Q: The target is a glyoxalase/fosfomycin resistance/dioxygenase domain-containing protein from Pseudomonadota, and the starting design is a 79-residue minibinder.

Target: MDQVLALRPFVPAKDFALSKRFYQAIGFRLTWEEAPVAMLKLGSFSFILQDFYEPALAEHFMLQLLVRDVERYWEEIDVAALMIDFAIKPPQAPAIQPWGLKVGFLSDPSGVLWHVAEAPF

Starting design: GRKKIILYEKKGKIFELASNPETRRVFLFLKKGSNVTPVWGADSKKNEKEFEKDIKEAIKVAKKIAKEKGFKLNLDKLK

Predicted structure:
């Protein structure tokens, strides 16, 4: 399927400006913006942040960020600083999960849950 | 910007007072490796005067936690 160039989820935001700053703090780059949407990119992966919020949508929205070394990534994003700057739920440090991956759990300011998982390969 | 004061550090465990005047948040963190636990915190919704009171309260709570956990705090950095 060589016609497919990207797959981009639309991620909700309760406070659009705050969410933009949060994603930049965890390594995403804001590549394009035209309200009510912005595109955020990290490496070859991207998503669309939307200025739209429903609690049930956001608080059940999950994504996985697959990384090479989750302990190093966790140190780089400085979760203490994230709690101070963005009032997020306390992140859960990386640990081996029942399904075998080493995963840290990181909520964004809107309640969107990221599984920051270490690649097994 | 953000300010951090390490109140206690032994055997890979860190007890830290952290604040950010822009967000008006103050936390006491216990850290060990990748684990960062906020053991006390104050809300960023308060005004500047309440932020100053929150810092003083954080110091008071830090002394209480230290007594409970047997930590000898480095109090020189609180001044």
């Amino acid at each position: 399927m060589d016609q497919v160039l990207a797959l981009r989820p639309f991620v909700p935001a309760k406070d659009f400006a705050l969410s933009k700053r949060f994603y930049q703090a965890i390594g995403f780059r804001l590549t394009w913006e035209e309200a009510p949407v912005a595109m955020l990119k990290l490496g070859s992966f991207s998503f669309i942040l939307q200025d739209f919020y429903e609690p049930a949508l956001a608080e059940h929205f999950m994504l996985q960020l697959l990384v090479r070394d989750v302990e190093r990534y966790w140190e780089e994003i400085d979760v203490a600083a994230l709690m101070i700057d963005f009032a997020i739920k306390p992140p859960q440090a990386p640990a081996i999960q029942p399904w075998g991956l080493k995963v840290g759990f990181l909520s964004d300011p809107s309640g969107v849950l990221w599984h920051v998982a270490e690649a097994p390969f | 910007g953000r300010k951090k004061i390490i109140l206690y550090e032994k055997k890979g465990k860190i007890f830290e007072l952290a604040s950010n005047p822009e967000t008006r948040r103050v936390f006491l963190f216990l850290k060990k490796g990748s684990n960062v636990t906020p053991v006390w915190g104050a809300d960023s919704k308060k005004n500047e005067k309440e932020f100053e009171k929150d810092i003083k309260e954080a110091i008071k709570v830090a002394k209480k936690i230290a007594k409970e956990k047997g930590f000898k705090l480095n109090l020189d950095k609180l001044k």

How does the binder sit?

A: Nothing here is measured in a lab: the structures and every effect are computed predictions. The binder lays its strands against a target helix. Its F27, F29, V36 and P38 cover a hydrophobic patch formed by the target's V79, A80, M83, I84 and P90. Binder R2 makes a salt bridge with target D85, which also accepts a hydrogen bond from binder N20. The binder's T23 and R25 hydrogen-bond to the nearby target backbone, and its S34 to target E71. This design is our first reference, meaning the best so far.

Q: What does F27M do?

A: Predicted affinity is higher. On the binder's third strand, methionine lies against target M83 and I84, just as phenylalanine does. The partners alone don't explain the gain, though a flexible side chain may fit them more closely. This candidate becomes the reference.

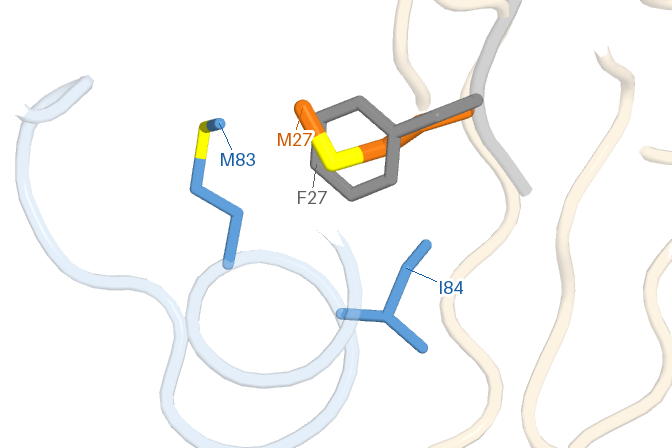
F27M beside target M83 and I84, with the old side chain gray, the new one orange and target residues blue. Throughout, dashed lines are the polar contacts of just the one model drawn; the text goes by what most predictions agree on, which may be fewer bonds.

Q: And S34L?

A: It is predicted to boost binding. This loop residue trades its hydrogen bond to target E71 for packing against the target's E71, W74, E75 and P94. Covering that partly nonpolar surface is probably worth more than the polar link. The reference now carries F27M and S34L.

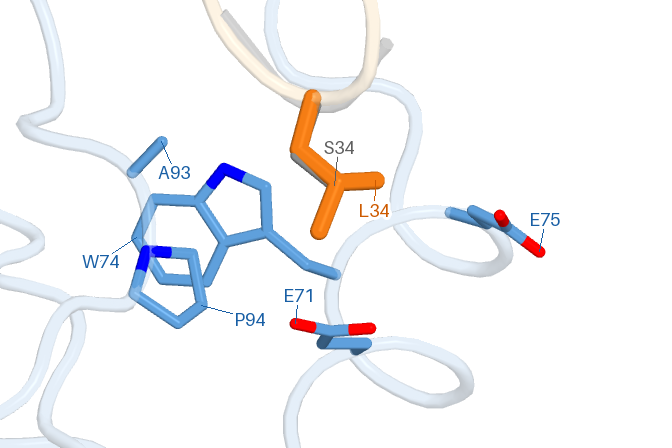
S34L with target E71, W74, E75, A93 and P94.

Q: How does P38M fare?

A: The predicted effect is negative. Proline, on the fourth strand, rests against target M83 and P90, whereas methionine finds no lasting partner. Binder A18 also loses target I84, and binder T23 loses its hold on the target's I84 backbone and D85. The compact ring may help seat the wider interface, and the reference keeps it.

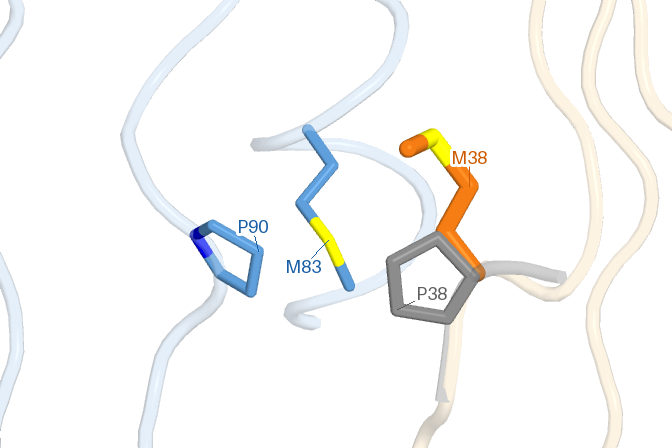
P38M with target M83 and P90.

Q: What about K11D?

A: Predicted affinity is about the same. Neither side chain engages the target steadily from this loop, which probably explains why reversing the charge is tolerated. Binder R25 picks up a hydrogen bond to the backbone of target D85, without evident benefit. The edit is not kept.

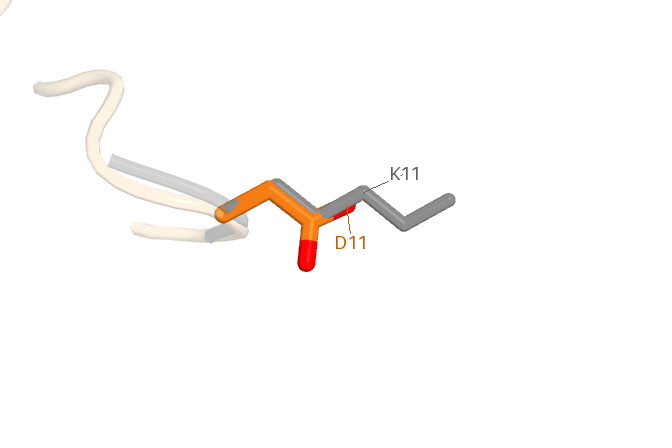
K11D, with no target residue close enough to be drawn.

Q: What happens with E22D?

A: The predicted effect is neutral. The edit shortens an acidic loop residue while preserving its charge, and neither version has a stable contact with the target. The reference stands.

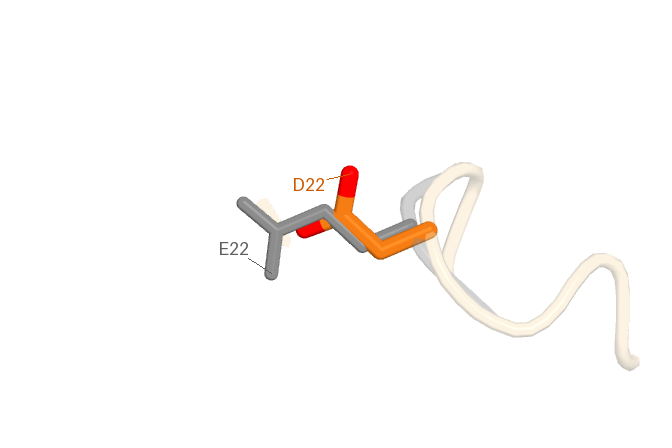
E22D, with no target residue near enough to appear.

Q: And V26Y?

A: It is predicted to diminish binding. Both residues only graze target I84 from the third strand, so the contacts don't explain the drop. Valine suits strands well, and a bulky ring might disturb the binder's own packing. Valine stays.

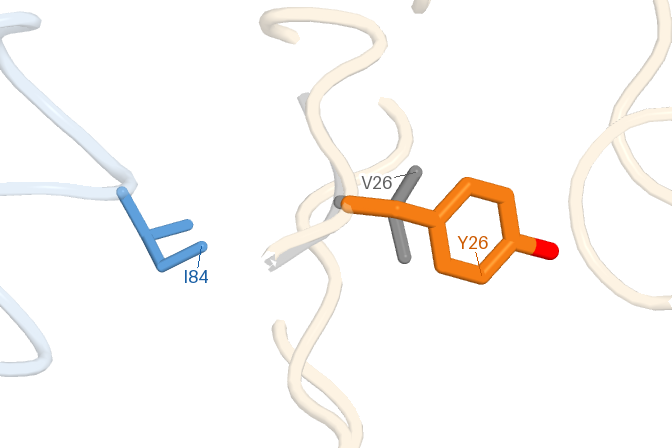
V26Y with target I84.

Q: How does V36A compare?

A: Predicted affinity is lower. From the fourth strand, valine reaches target V79, A80 and M83, but alanine reaches only A80. Trimming the side chain likely leaves part of the hydrophobic patch uncovered, and the candidate is set aside.

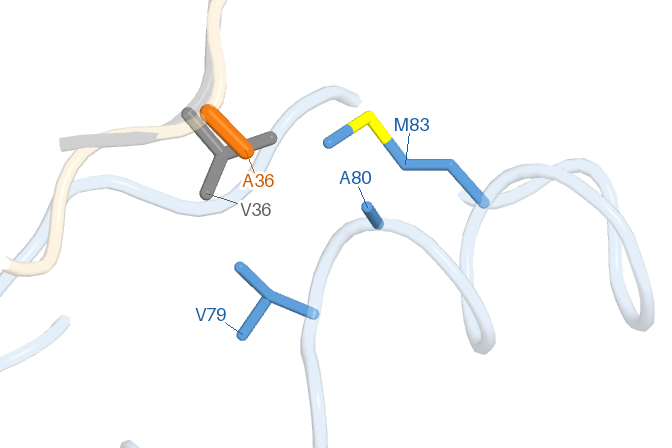
V36A with target V79, A80 and M83.

Q: What does F29Y do?

A: The predicted effect is strongly negative. Phenylalanine, on the third strand, lies across target A80, M83 and I84. Tyrosine retains only A80, and binder A18 loses target I84 too. The added hydroxyl is probably hard to accommodate against this nonpolar surface, since burying a polar group without a partner is costly. The reference keeps F29.

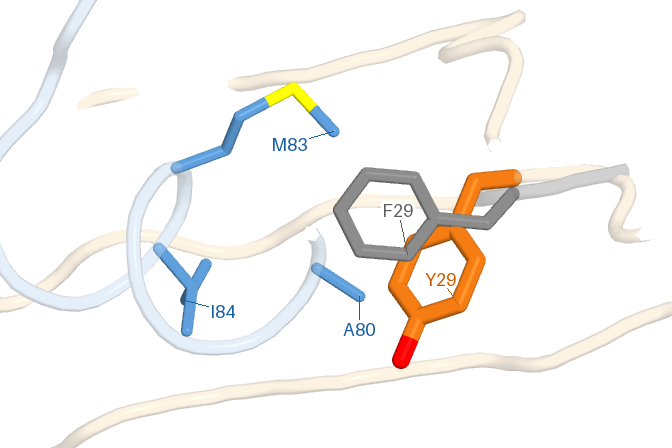
F29Y with target A80, M83 and I84.

Q: And F29Q, at the same position?

A: Predicted affinity is far lower. Glutamine touches target A80 and hydrogen-bonds to its backbone, but gives up the target's M83 and I84. The new bond apparently cannot replace the ring's hydrophobic packing, and the edit is dropped.

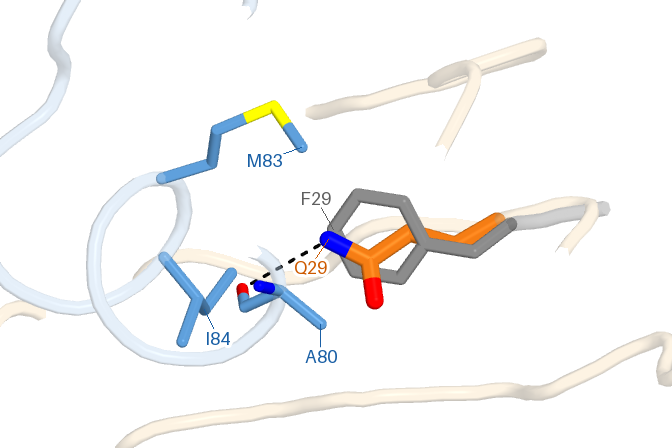
F29Q with target A80, M83 and I84.

Q: What comes of K31A?

A: The edit is predicted to diminish binding. Lysine, on the third strand, only brushes target A80, and alanine has no steady contact. Elsewhere, the binder's A18 and F29 both lose target I84, suggesting that lysine indirectly helps position the strands against the helix. K31 remains.

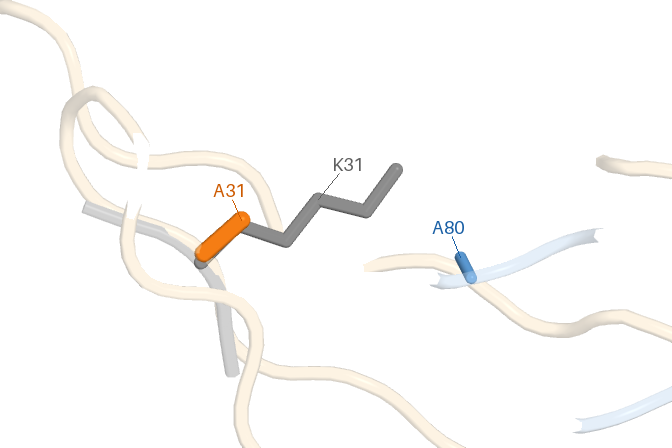
K31A with target A80.

Q: How about S19Y?

A: Predicted affinity is essentially unchanged. Serine on the second strand sits at the very edge of contact with target I84, and tyrosine does no more despite its size. Binder R2 loses its packing against target D85, at no clear cost. The reference stays as it is.

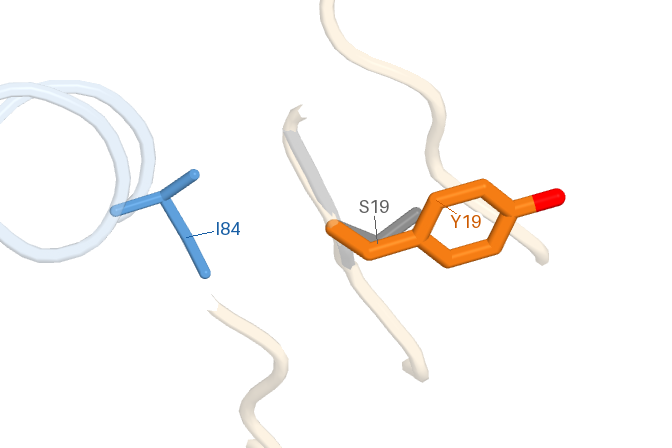
S19Y with target I84.

Q: What is the outcome for V36Y?

A: It is predicted to diminish binding sharply. Tyrosine keeps valine's contacts with target V79 and A80 but misses M83. Binder R2 also stops packing against target I84 and D85, and binder L34 loses target P94. Taken with V36A, this suggests a space that alanine underfills and tyrosine overcrowds. Valine is retained.

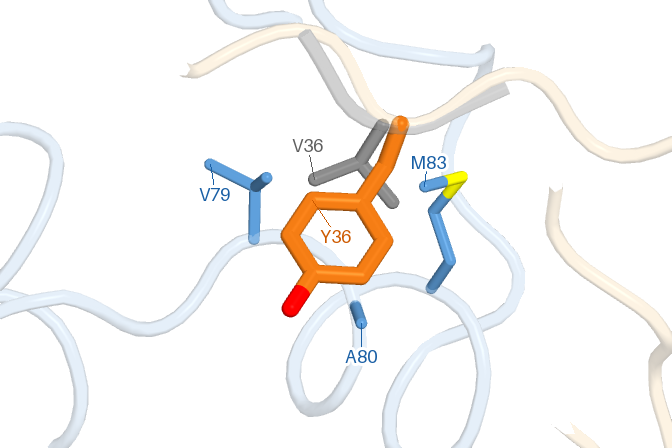
V36Y with target V79, A80 and M83.

Q: What if K4M and L34T come together?

A: Their predicted effect is neutral. On the first strand, K4M exchanges a salt bridge with target D78 for packing against target A80. In the loop, threonine keeps the target's E71 and W74 but lacks leucine's reach to E75 and P94. Binder F29 also loses target I84. The edits might offset each other or each matter little, and this candidate is not carried forward.

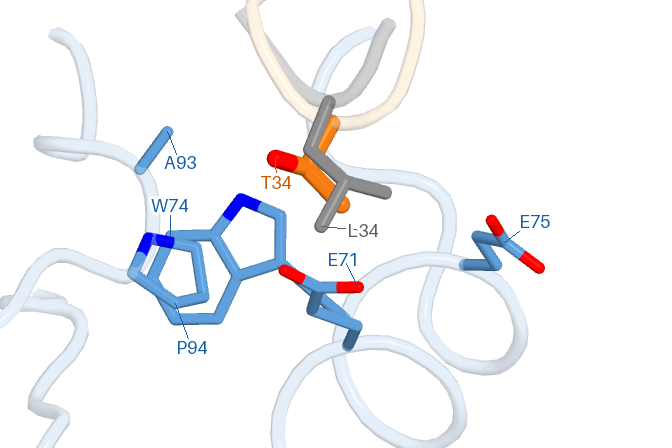
L34T with target E71, W74, E75, A93 and P94.

Q: And K4M paired with R24G?

A: Predicted affinity is higher. Methionine again replaces the salt bridge to target D78 with nonpolar contact at target A80. Binder position 24, on the third strand, has no steady target partner as either arginine or glycine. Added hydrophobic coverage could help, as could a more flexible backbone, but neither edit appears alone, so the credit belongs to the pair. Both join F27M and S34L in the reference.

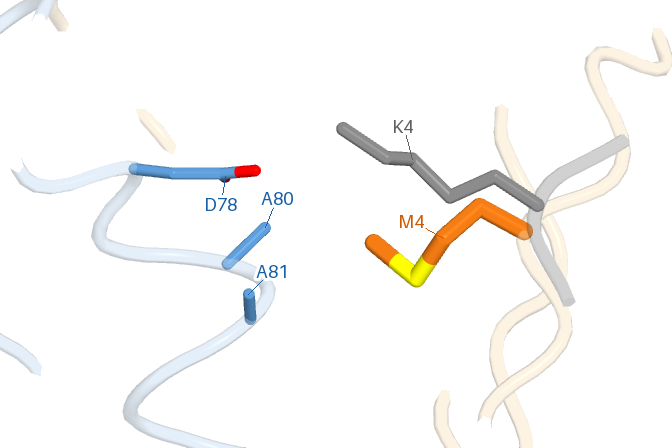
K4M with target D78, A80 and A81.

Q: How does R25E fare?

A: The predicted effect is negative, and large. Arginine extends from the third strand along target I84 and A87, while glutamate keeps only I84. Besides being shorter, it brings negative charge into the neighborhood of target D85, which may repel it. The reference keeps R25.

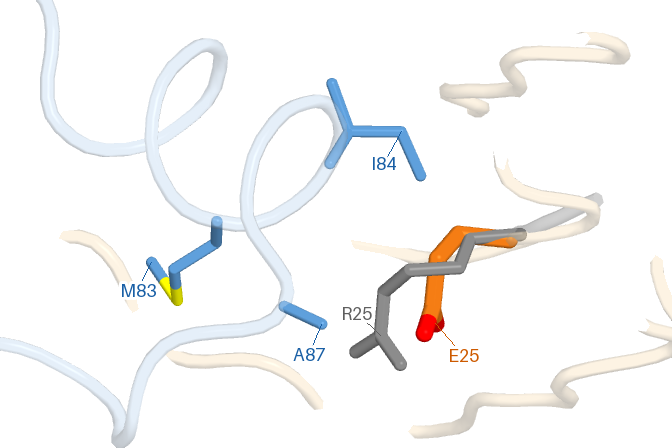
R25E with target M83, I84 and A87.

Q: What about E16D?

A: Predicted affinity holds roughly level. Glutamate on the second strand just skims target A80, and the shorter aspartate has no lasting contact. That marginal touch seems to contribute little. The edit is not adopted.

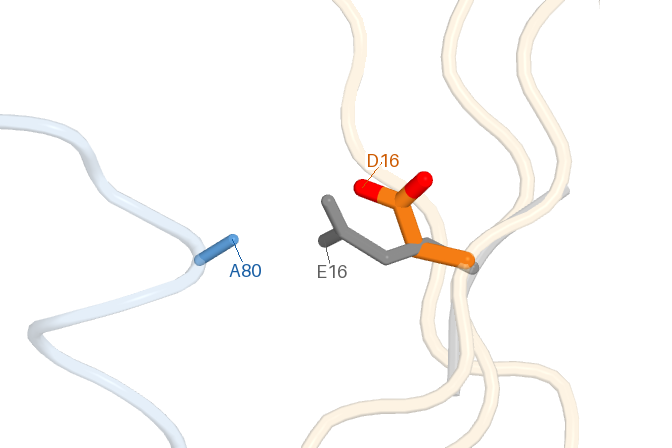
E16D with target A80.

Q: What does R2E do?

A: Predicted affinity is much lower. In the reference, this loop arginine lies against target A81, I84 and D85 and forms a salt bridge with D85. With glutamate, the binder cannot be placed reliably on the target, so its new contacts are unknown. A plausible cause is that attraction to D85 turns into repulsion. Arginine stays.

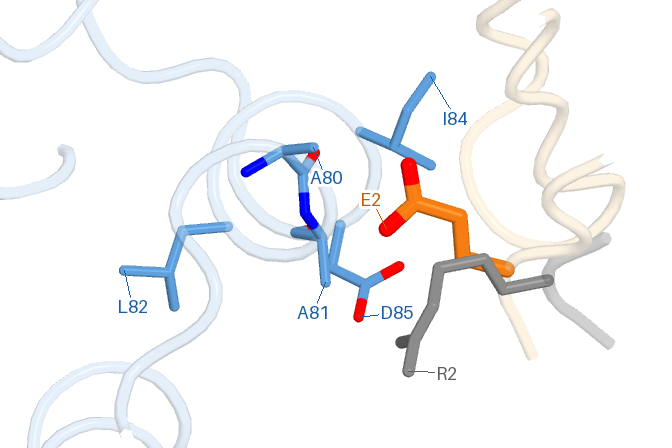
R2E laid onto the earlier design's pose, with target A80, A81, L82, I84 and D85.

Q: And T23K?

A: The predicted effect is about neutral. Threonine in this loop hydrogen-bonds to the backbone of target I84 and touches target D85. Lysine loses the bond, keeps the D85 contact and comes near the target's R21, another positive charge. Attraction to D85 might balance those costs, or they may simply be small. The reference is unchanged.

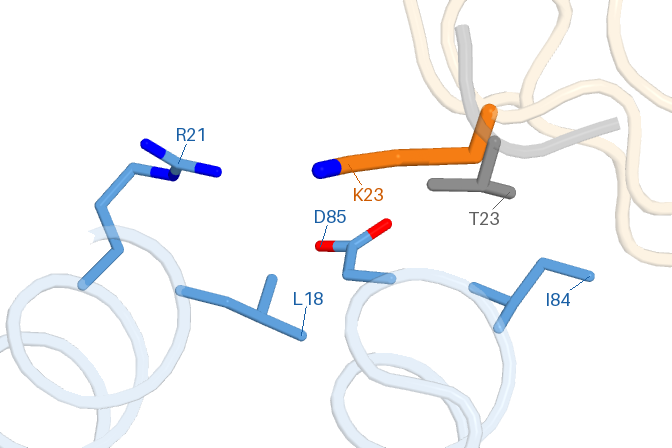
T23K with target L18, R21, I84 and D85.

Q: How does F29W compare?

A: It is predicted to diminish binding. In the current reference, phenylalanine contacts target A80 and M83. Tryptophan adds target I84, and binder M4 gains target A81, but binder L34 loses target P94 and binder V36 loses target V79. The larger ring may make room for itself at its neighbors' expense. It costs less than tyrosine or glutamine does against the earlier reference, perhaps because it preserves the local hydrophobic packing. F29 stays.

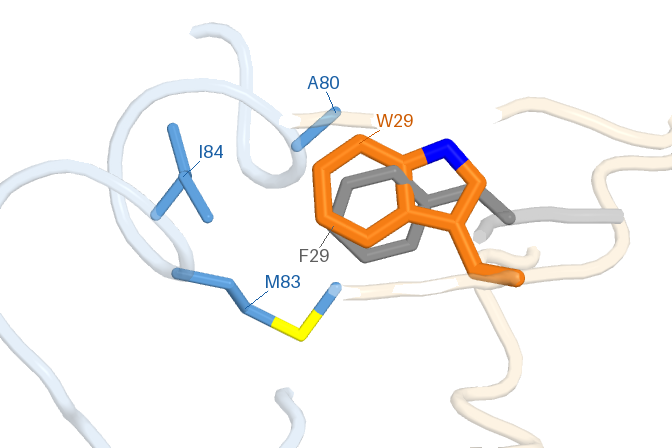
F29W with target A80, M83 and I84.

Q: Which design is best overall?

A: It is the candidate carrying K4M, R24G, F27M and S34L. Its predicted affinity is far higher than the starting design's, and its interface is modelled with confidence.

Final design: GRKMIILYEKKGKIFELASNPETGRVMLFLKKGLNVTPVWGADSKKNEKEFEKDIKEAIKVAKKIAKEKGFKLNLDKLK

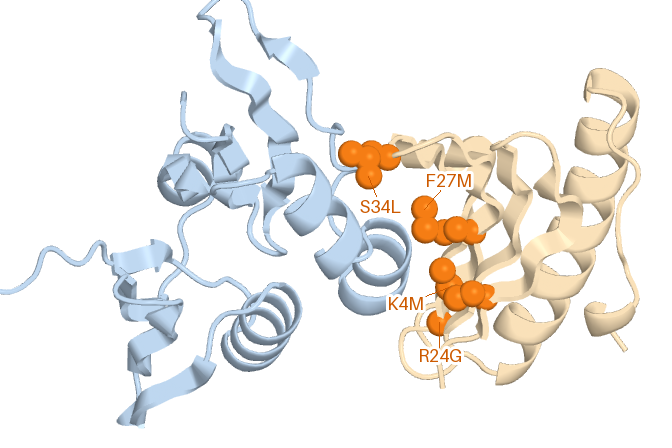
The whole final complex, with the target pale blue, the binder pale orange and the side chains that differ from the start as orange spheres.

Q: What does this target want from a binder?

A: The predictions favor closely fitted nonpolar side chains over the target's V79, A80, M83 and I84. On the binder, that means methionine at 27, phenylalanine at 29 and valine at 36, with proline at 38 reaching target M83 and P90. Leucine at binder position 34 extends the coverage toward target W74 and P94. Around target D85 and A87, the predictions favor long, positive side chains, supplied by the binder's R2 and R25. They also favor binder M4 and G24 as a pair, and keeping V26 and K31 despite their minimal contact with the target.

The edits to avoid, judging by predicted affinity, put glutamate at binder position 2 or 25, a more polar or larger residue at 29, a much smaller or bulkier one at 36, or methionine at 38. The substitutions at 11, 16, 19, 22 and 23 are tolerated but bring no predicted gain.